Fitting a Minibinder to a Bacterial TetR-Type Domain

A protein surface rich in glycine, small polar side chains and flexible charged residues poses an awkward chemical problem. It offers little to bury, and each polar group a binder covers must be compensated for the water it loses. The target here, a bacterial HTH tetR-type domain-containing protein, presents such a surface to an 88-residue helical minibinder. All structures and effects on binding described here are computed, not measured in a laboratory.

Target sequence: MPGIRAQKKRQTRKAILQAAVQLFSEKGFDGTSIAELARAAKIGKGTIYSYFQTKQEIFLAFCEEEIDFVFNRLAEQTDPDAPLLEQIMALSMAQFDFVTRNREFGRIYARETTFPKEQTAEKCRDLDSSYLSRVTSILERARQKGELRGDSHLLLAVAHFHALYLLALSAWYSGYAESREEMEGFLRELCLQALNGLADRPLDYEPDRELLEKFTRLFQDTEDDTP

Starting binder: SEIKAILKAYIKELDILNDALDKVNEKIQAILESPNAGSPEAKAELAELRKERKRLEAAQEKVHAEFLQFLEENGIDMAEYKALYLGQ

Computed backbone of the complex, before any changes:
């Protein structure tokens, strides 16, 4: 039966990922091998290789799970027409909940997604672009509704809110924020100040349009950089 | 049997290639984290290691594609095959 075989494949894939969470939390990503994963999951290496080529692809599968989790949670918790701050907070707290489901795994996972090794960055590039596109669409709708200035640069805004999330996550891991609620409150205040702005008047500086155009191209188009 | 021997050979070769990739990546990371990362000697060593990584990645991708094709051509589900034929 096709439905039973597809369900069994999803269950086996999930068992591999669950074993990987445990091993990564104990030994780190670099300290874990395919052989150790096979033993921990109680499956053959041939079975792992039928799902994943490398352990970097196992890491990519977690990134895919995070994106699915985050956007499913966002859809459950917010109306697409909800205020932008509510959507930013729902998205960020879904990321936090995914990352911190296991404290030590979350530390290792967040480090690798934030400061990736070369091979990880290469494997995740398309997924990063997909994530940025989806968040940019949320901000574009908010701009069309008048919640953001018409001249706002949406890729910079996405990057800005992500940086605030990383700071709040860091505050939680370091103990400055002692609970989920304190981390959430801190992040909310950071986002509020960012949305309201700090300067009393517009600053008289020209944007570096060449640099912004370069970053926009790099995040939206990873293949067409050949002269 | 013959199928089992071929599967074991693919798995062994994938293991060897993945281990080699891990070692190259470890060397690259160690150089990038060293105080001498910007030196001409470090840059030259990184270039050679990145070239070797590219060669290993191409080999690993080829072997992995052949492994998956072999599974499909022979109707093999590794989870089911593991339960019936692997004596580990």
């Amino acid at each position: 039966m096709p439905g039973i075989r597809a369900q069994k494949k999803r269950q086996t894939r999930k068992a591999i990922l669950q074993a990987a969470v445990q091993l990564f939390s104990e030994k780190g990503f670099d300290g874990t091998s395919i052989a150790e994963l096979a033993r921990a999951a109680k499956i053959g290496k041939g079975t792992i290789y039928s799902y994943f080529q490398t352990k970097q692809e196992i890491f990519l599968a977690f990134c895919e799970e995070e994106i699915d989790f985050v956007f499913n949670r966002l859809a459950e918790q917010t109306d697409p027409d909800a205020p932008l701050l509510e959507q930013i907070m729902a998205l960020s707290m879904a990321q936090f909940d995914f990352v911190t489901r296991n404290r030590e795994f979350g530390r290792i996972y967040a480090r690798e997604t934030t400061f990736p090794k070369e091979q990880t960055a290469e494997k995740c590039r398309d997924l990063d672009s997909s994530y940025l596109s989806r968040v940019t669409s949320i901000l574009e709708r908010a701009r069309q509704k008048g919640e953001l200035r018409g001249d706002s640069h949406l890729l910079l805004a996405v990057a800005h809110f992500h940086a605030l999330y990383l700071l709040a996550l860091s505050a939680w891991y370091s103990g400055y924020a002692e609970s989920r609620e304190e981390m959430e409150g801190f992040l909310r205040e950071l986002c509020l100040q960012a949305l309201n702005g700090l300067a009393d008047r517009p600053l008289d500086y020209e944007p570096d349009r060449e640099l912004l155009e370069k970053f926009t191209r790099l995040f939206q188009d990873t293949e067409d950089d050949t002269p | 049997s013959e199928i089992k021997a071929i599967l074991k050979a693919y798995i062994k070769e994938l293991d060897i290639l993945n281990d080699a990739l891990d070692k190259v990546n470890e060397k690259i990371q160690a150089i990038l984290e060293s105080p001498n990362a910007g030196s001409p000697e470090a840059k030259a060593e990184l270039a050679e290691l990145r070239k070797e990584r590219k060669r290993l990645e191409a080999a690993q991708e080829k072997v992995h594609a052949e492994f998956l094709q072999f599974l499909e051509e022979n109707g093999i589900d590794m989870a089911e095959y593991k339960a019936l034929y692997l004596g580990q």

Each design is made from, and compared with, the best one so far, called the reference.

The first design changes phenylalanine 67 to valine in the binder's second helix, where the ring rests on target Gly46, Tyr49 and Ser50. Relative to the reference, this makes a far poorer predicted binder. No reliable bound arrangement emerges, probably because valine is too short to cover this patch.

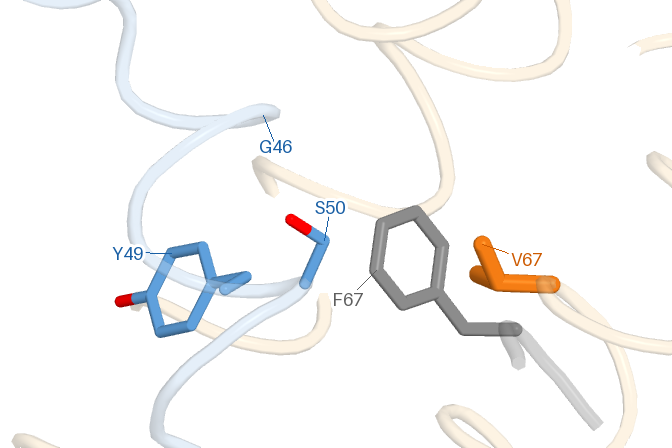
Phenylalanine 67 to valine near target Gly46, Tyr49 and Ser50, with the old side chain gray, the new one orange and target residues blue. Here and below, any dashes link polar atoms that lie close in one sampled model; a bond that most other predictions lack is treated as absent in the text.

Aspartate 15 to leucine replaces a first-helix residue that forms a salt bridge with target Lys45 and a hydrogen bond with Tyr49. All told, the variant is predicted to bind more weakly. Leucine touches both residues but can make neither bond, which likely explains the cost.

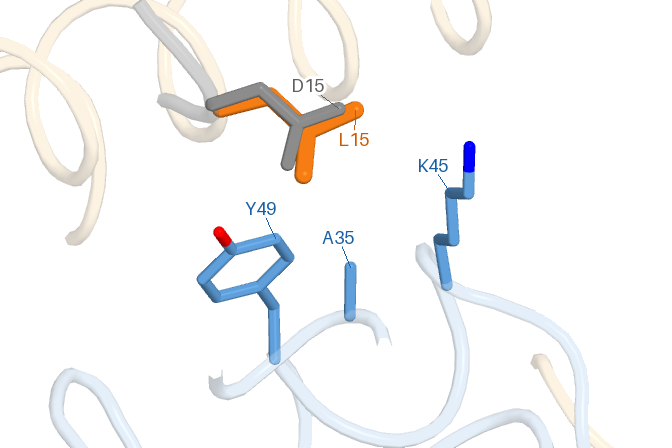
Aspartate 15 to leucine near target Lys45 and Tyr49.

Methionine 78, in the binder's third helix, lies against target Gly46, Thr47 and Ser50, and its backbone bonds to Thr47. With methionine 78 to isoleucine, predicted binding holds. Isoleucine keeps only the packing on Gly46 and Thr47, suggesting that this nonpolar cover is enough.

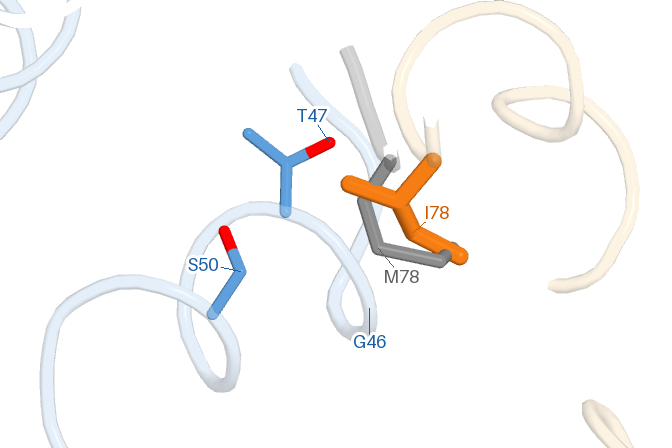
Methionine 78 to isoleucine near target Gly46, Thr47 and Ser50.

The next design combines glutamate 61 to serine, at a residue grazing target Gln53, with phenylalanine 67 to proline, at the ring over Gly46, Tyr49 and Ser50. It would seem that the pair leaves predicted affinity far lower. No dependable complex is found. Proline removes the ring and tends to disrupt helices, making it the likelier cause, though the changes are not separated.

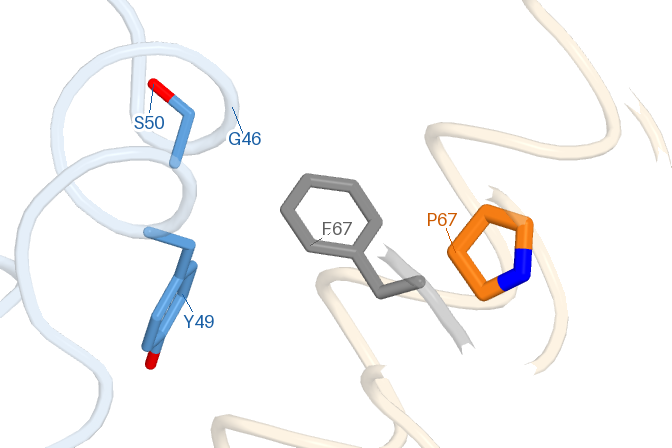
Phenylalanine 67 to proline near target Gly46, Tyr49 and Ser50.

Leucine 14 to valine shortens a binder side chain lying on target Tyr49. Swapped into the reference, it impairs modelled binding. Valine still reaches Tyr49, but binder Asn18 and Gln60 lose hydrogen bonds and Phe67 leaves Gly46, so leucine may set the spacing for its neighbours.

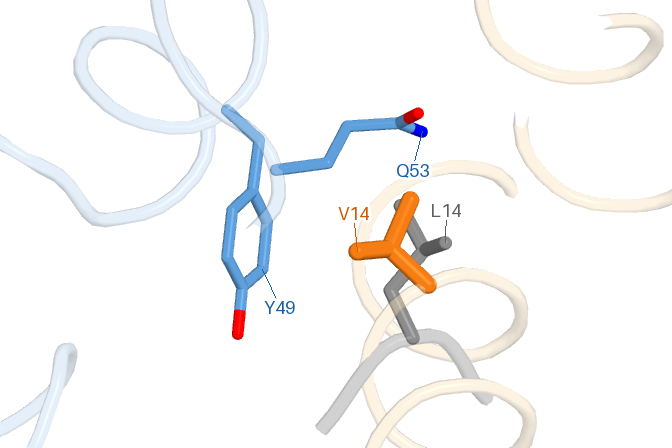
Leucine 14 to valine near target Tyr49 and Gln53.

Glutamine 29 to glutamate alters a contact with target Lys117, while methionine 78 to histidine alters the cover over Gly46, Thr47 and Ser50. In summary, the pair is a predicted setback. Glu29 keeps its contact and adds a bond to the backbone of target Glu118, but His78 only brushes Lys9, Thr47 and Tyr51. The lost packing plausibly outweighs the new bond.

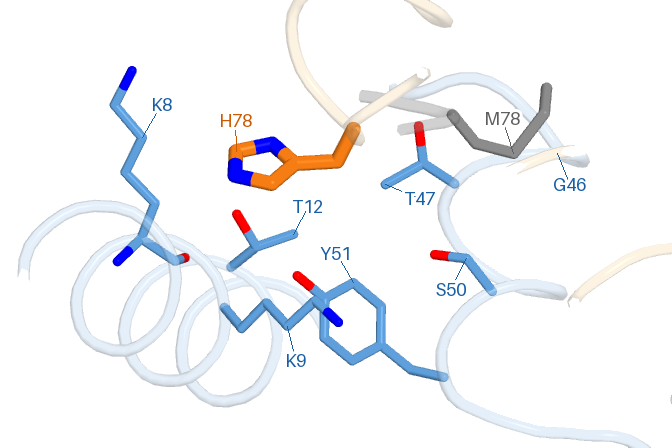
Methionine 78 to histidine near target Lys9, Gly46, Thr47, Ser50 and Tyr51.

Two charge reversals follow: glutamate 61 to lysine, at the fringe of target Gln53, and lysine 82 to glutamate, where the third-helix lysine touches target Ile43 and bonds to the Lys42 backbone. Relative to the reference, they make a better predicted binder, and both are carried forward. Lys61 remains peripheral. Glu82 hydrogen-bonds to the backbone of target Gly44, Gly46 and Thr47 and to the Thr47 side chain, and the backbone of binder Ala79 also bonds to Thr47. A target helix begins here, and its exposed amide groups and partial positive charge should suit a carboxylate, although this design cannot apportion the credit.

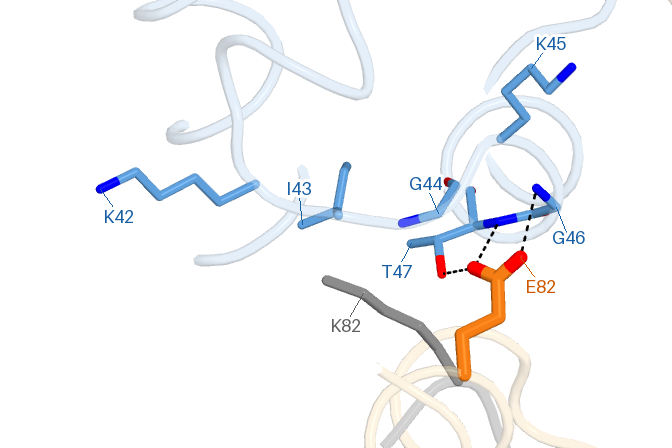
Lysine 82 to glutamate near target Lys42, Ile43, Gly44, Gly46 and Thr47.

Leucine 32 to methionine changes a residue that skims target Glu118, and arginine 53 to serine changes one that forms a salt bridge with it. All told, the variant is predicted to bind no differently, and the reference stays. Met32 remains marginal and Ser53 makes no lasting contact. A new salt bridge from binder Glu57 to target Lys123 may compensate.

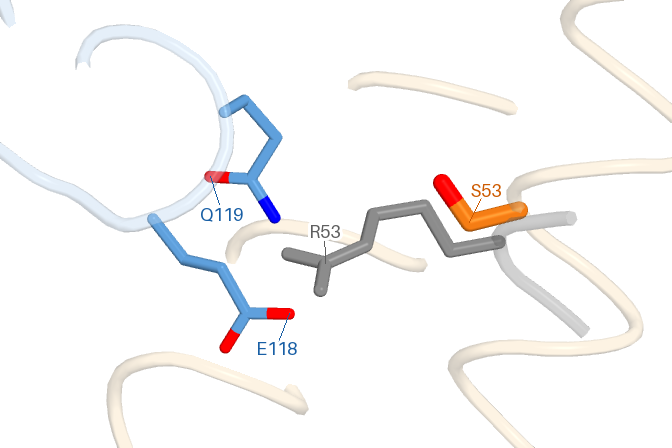
Arginine 53 to serine near target Glu118 and Gln119.

Glutamate 82 to arginine acts alone on the residue bonded to target Gly44, Gly46 and Thr47. Here predicted binding worsens. Arginine only grazes Thr47, and the bond from binder Ala79 disappears. This supports the idea that the start of the target helix favors a hydrogen-bond acceptor over a positively charged donor.

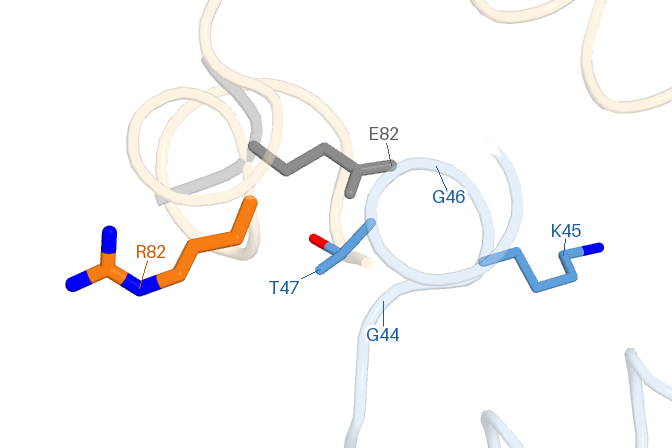
Glutamate 82 to arginine near target Gly44, Gly46 and Thr47.

Aspartate 22 to glutamate, at the edge of target Lys55 and Gln56, accompanies glutamate 82 to tyrosine at the same helix end. Together they would seem to leave computed affinity lower. Glu22 just reaches Lys55, Tyr82 merely rests on Gly44, and binder Met78 and Ala79 lose their backbone bonds to Thr47. The ring is probably a poor substitute for the carboxylate.

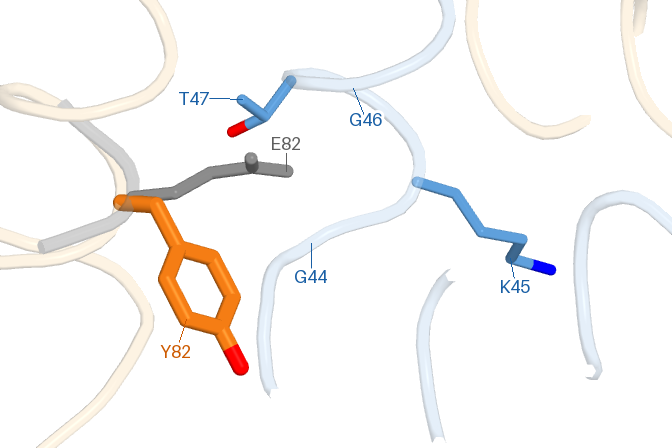
Glutamate 82 to tyrosine near target Gly44, Gly46 and Thr47.

Phenylalanine 67 to tryptophan enlarges the ring over target Gly46, Tyr49 and Ser50. Placed in the reference, it impairs predicted binding. Tryptophan covers the same residues, but binder Gln60 loses its hold on target Gln53, while His64 gains a bond there. The extra bulk may shift the second helix.

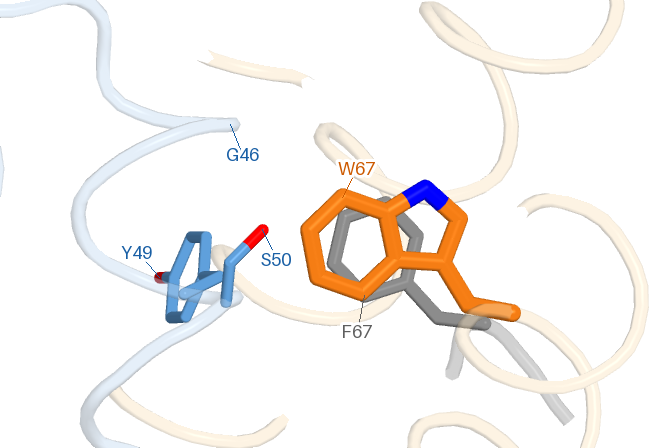
Phenylalanine 67 to tryptophan near target Gly46, Tyr49 and Ser50.

Histidine 64 to leucine replaces a residue that bonds to the target Tyr49 backbone and touches Gln53, while glutamate 82 to glutamine neutralizes the group bonded to Gly44, Gly46 and Thr47. The result is a large predicted setback. Leu64 keeps only the Gln53 packing, Gln82 keeps only the backbone bonds to Gly46 and Thr47 and a contact with Gly44, and binder Gln60 loses its bonds to Gln53. Weakening two polar anchors at once may explain the size of the loss.

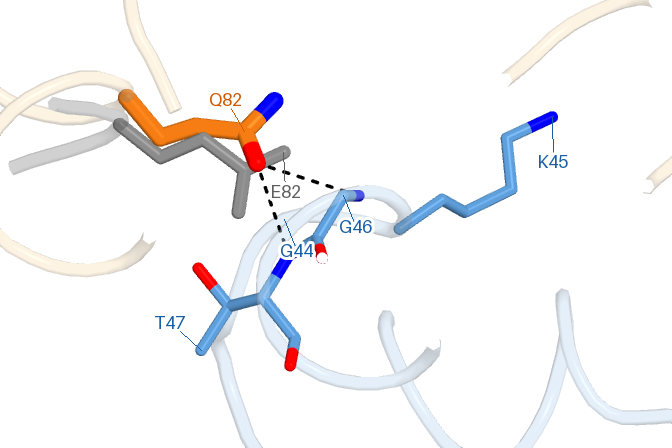
Glutamate 82 to glutamine near target Gly44, Gly46 and Thr47.

Leucine 14 to tyrosine and asparagine 25 to histidine alter contacts with target Tyr49 and Gln119, respectively. Relative to the reference, they make a poorer predicted binder. Tyr14 extends to target Gln53 and His25 bonds to Gln119, but binder Gln60 and His64 lose their bonds to Gln53 and Tyr49. The larger ring may crowd these neighbours, though its effect is not isolated.

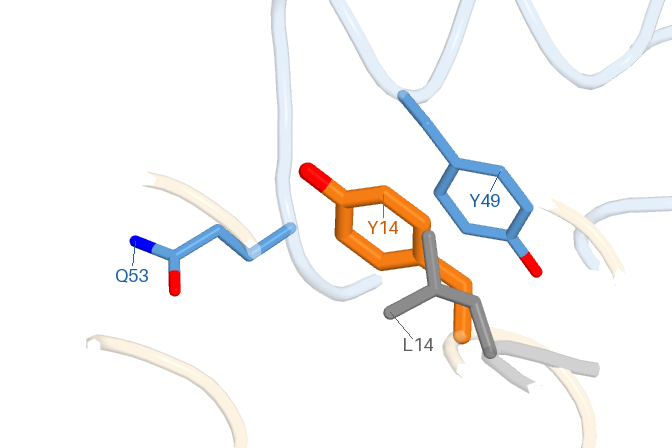
Leucine 14 to tyrosine near target Tyr49 and Gln53.

Methionine 78 to lysine puts a charge in the side chain covering target Gly46, Thr47 and Ser50. All told, the variant is predicted to bind far more weakly. Lysine moves to Ser50 and Tyr51, close to the like charge of target Lys9, and binder Ala79 and Glu82 each lose a hydrogen bond. The third helix appears to be pulled out of place.

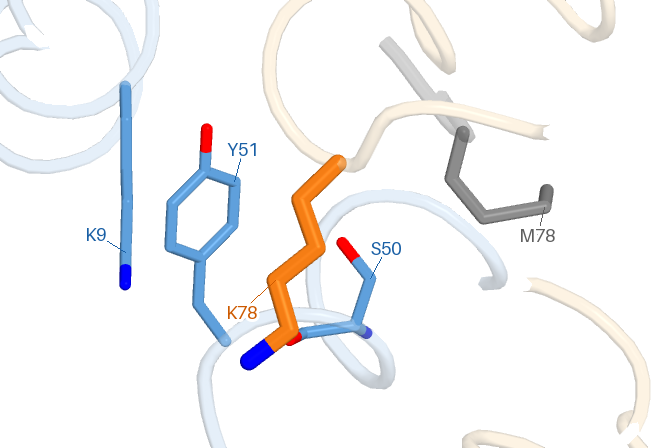
Methionine 78 to lysine near target Lys9, Ser50 and Tyr51, with the old binder laid onto the new pose.

Methionine 78 to glutamate brings the opposite charge to that patch. Predicted binding worsens greatly. Glutamate bonds to target Thr12 and Tyr51 instead, while binder Phe67, Ala79 and Glu82 each lose a contact. Since both charges fare badly and isoleucine is tolerated, the likely requirement is nonpolar character.

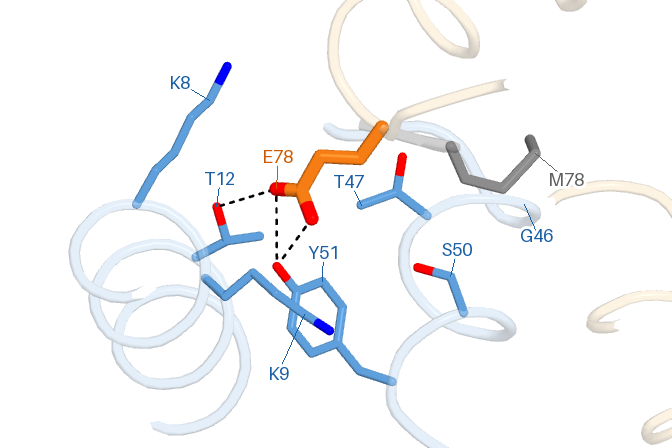
Methionine 78 to glutamate near target Thr12, Gly46, Thr47, Ser50 and Tyr51.

Aspartate 15 to serine returns to the partner of target Lys45 and Tyr49. It would seem to leave predicted affinity where it was, and aspartate stays. Serine gives up the salt bridge but keeps the bond to Tyr49, although binder Asn18 loses its own. Set beside leucine, this suggests that the hydrogen bond at position 15 matters more than the charge.

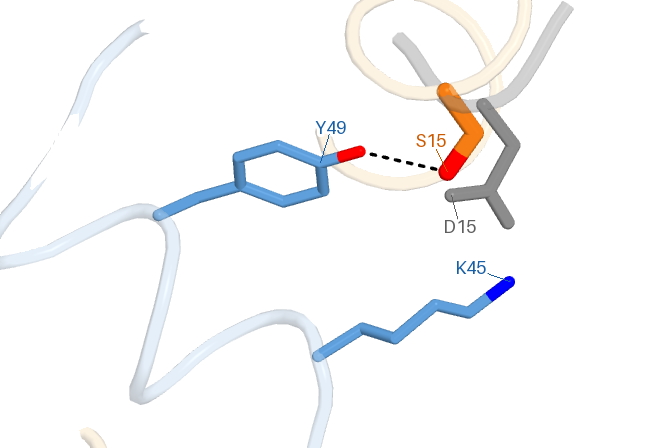
Aspartate 15 to serine near target Lys45 and Tyr49.

Glutamine 60 to isoleucine replaces a second-helix residue bonded to both the backbone and side chain of target Gln53. Swapped into the reference, it boosts predicted binding and is kept. Isoleucine packs on Gln53 and Thr54, and binder Asn18 and Asp22 settle against Thr54 and Lys55. Closer packing apparently repays the lost hydrogen bonds, including those from Asn18 to Tyr49 and from Glu82 to Gly44.

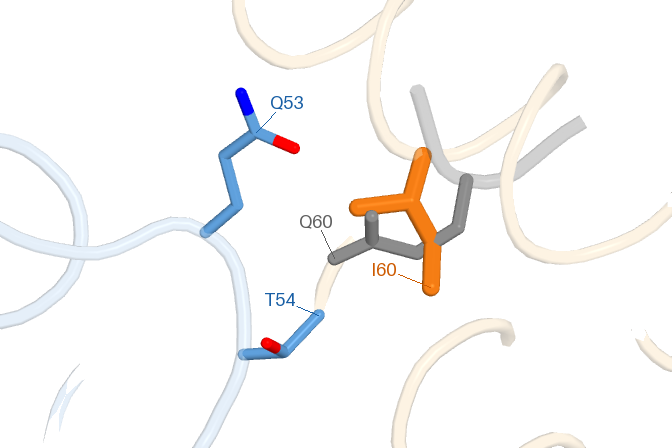
Glutamine 60 to isoleucine near target Gln53 and Thr54.

Arginine 50 to lysine shortens a binder side chain in a salt bridge with target Glu118. The change is neutral for predicted binding, so arginine stays. Lysine scarcely reaches Glu118, but new contacts from binder Asn25, Gln29 and Leu32 to Glu118 and Gln119 may make up the difference.

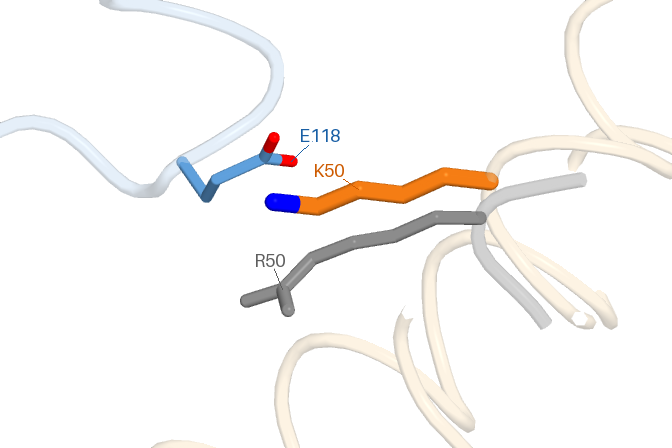
Arginine 50 to lysine near target Glu118.

The best design overall carries glutamine 60 to isoleucine, glutamate 61 to lysine and lysine 82 to glutamate. It is predicted to bind far better than the start, with a confidently modelled interface.

Final binder: SEIKAILKAYIKELDILNDALDKVNEKIQAILESPNAGSPEAKAELAELRKERKRLEAAIKKVHAEFLQFLEENGIDMAEYEALYLGQ

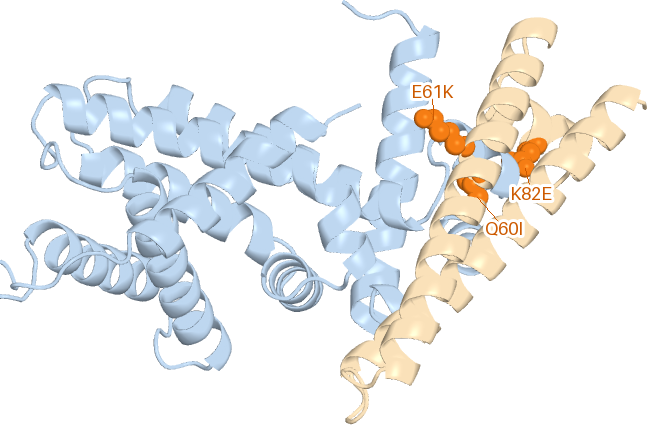
The final complex, with the target pale blue, the binder pale orange and the side chains that differ from the start as orange spheres.

The predictions favor a binder centered on the target stretch from Gly44 to Thr54. They call for phenylalanine at binder position 67, leucine at 14, methionine or isoleucine at 78, and isoleucine at 60 against target Gln53 and Thr54. Among polar contacts, they favor glutamate at 82 to cap the target helix and a small hydrogen-bonding residue at 15 for Tyr49. His64 seems worth keeping, though it is never changed alone, while the individual salt bridges to target Lys45 and Glu118 appear dispensable. The choices to avoid are charge at 78, a basic or aromatic residue at 82, leucine at 15, and side chains much smaller or larger than the originals at 14 and 67.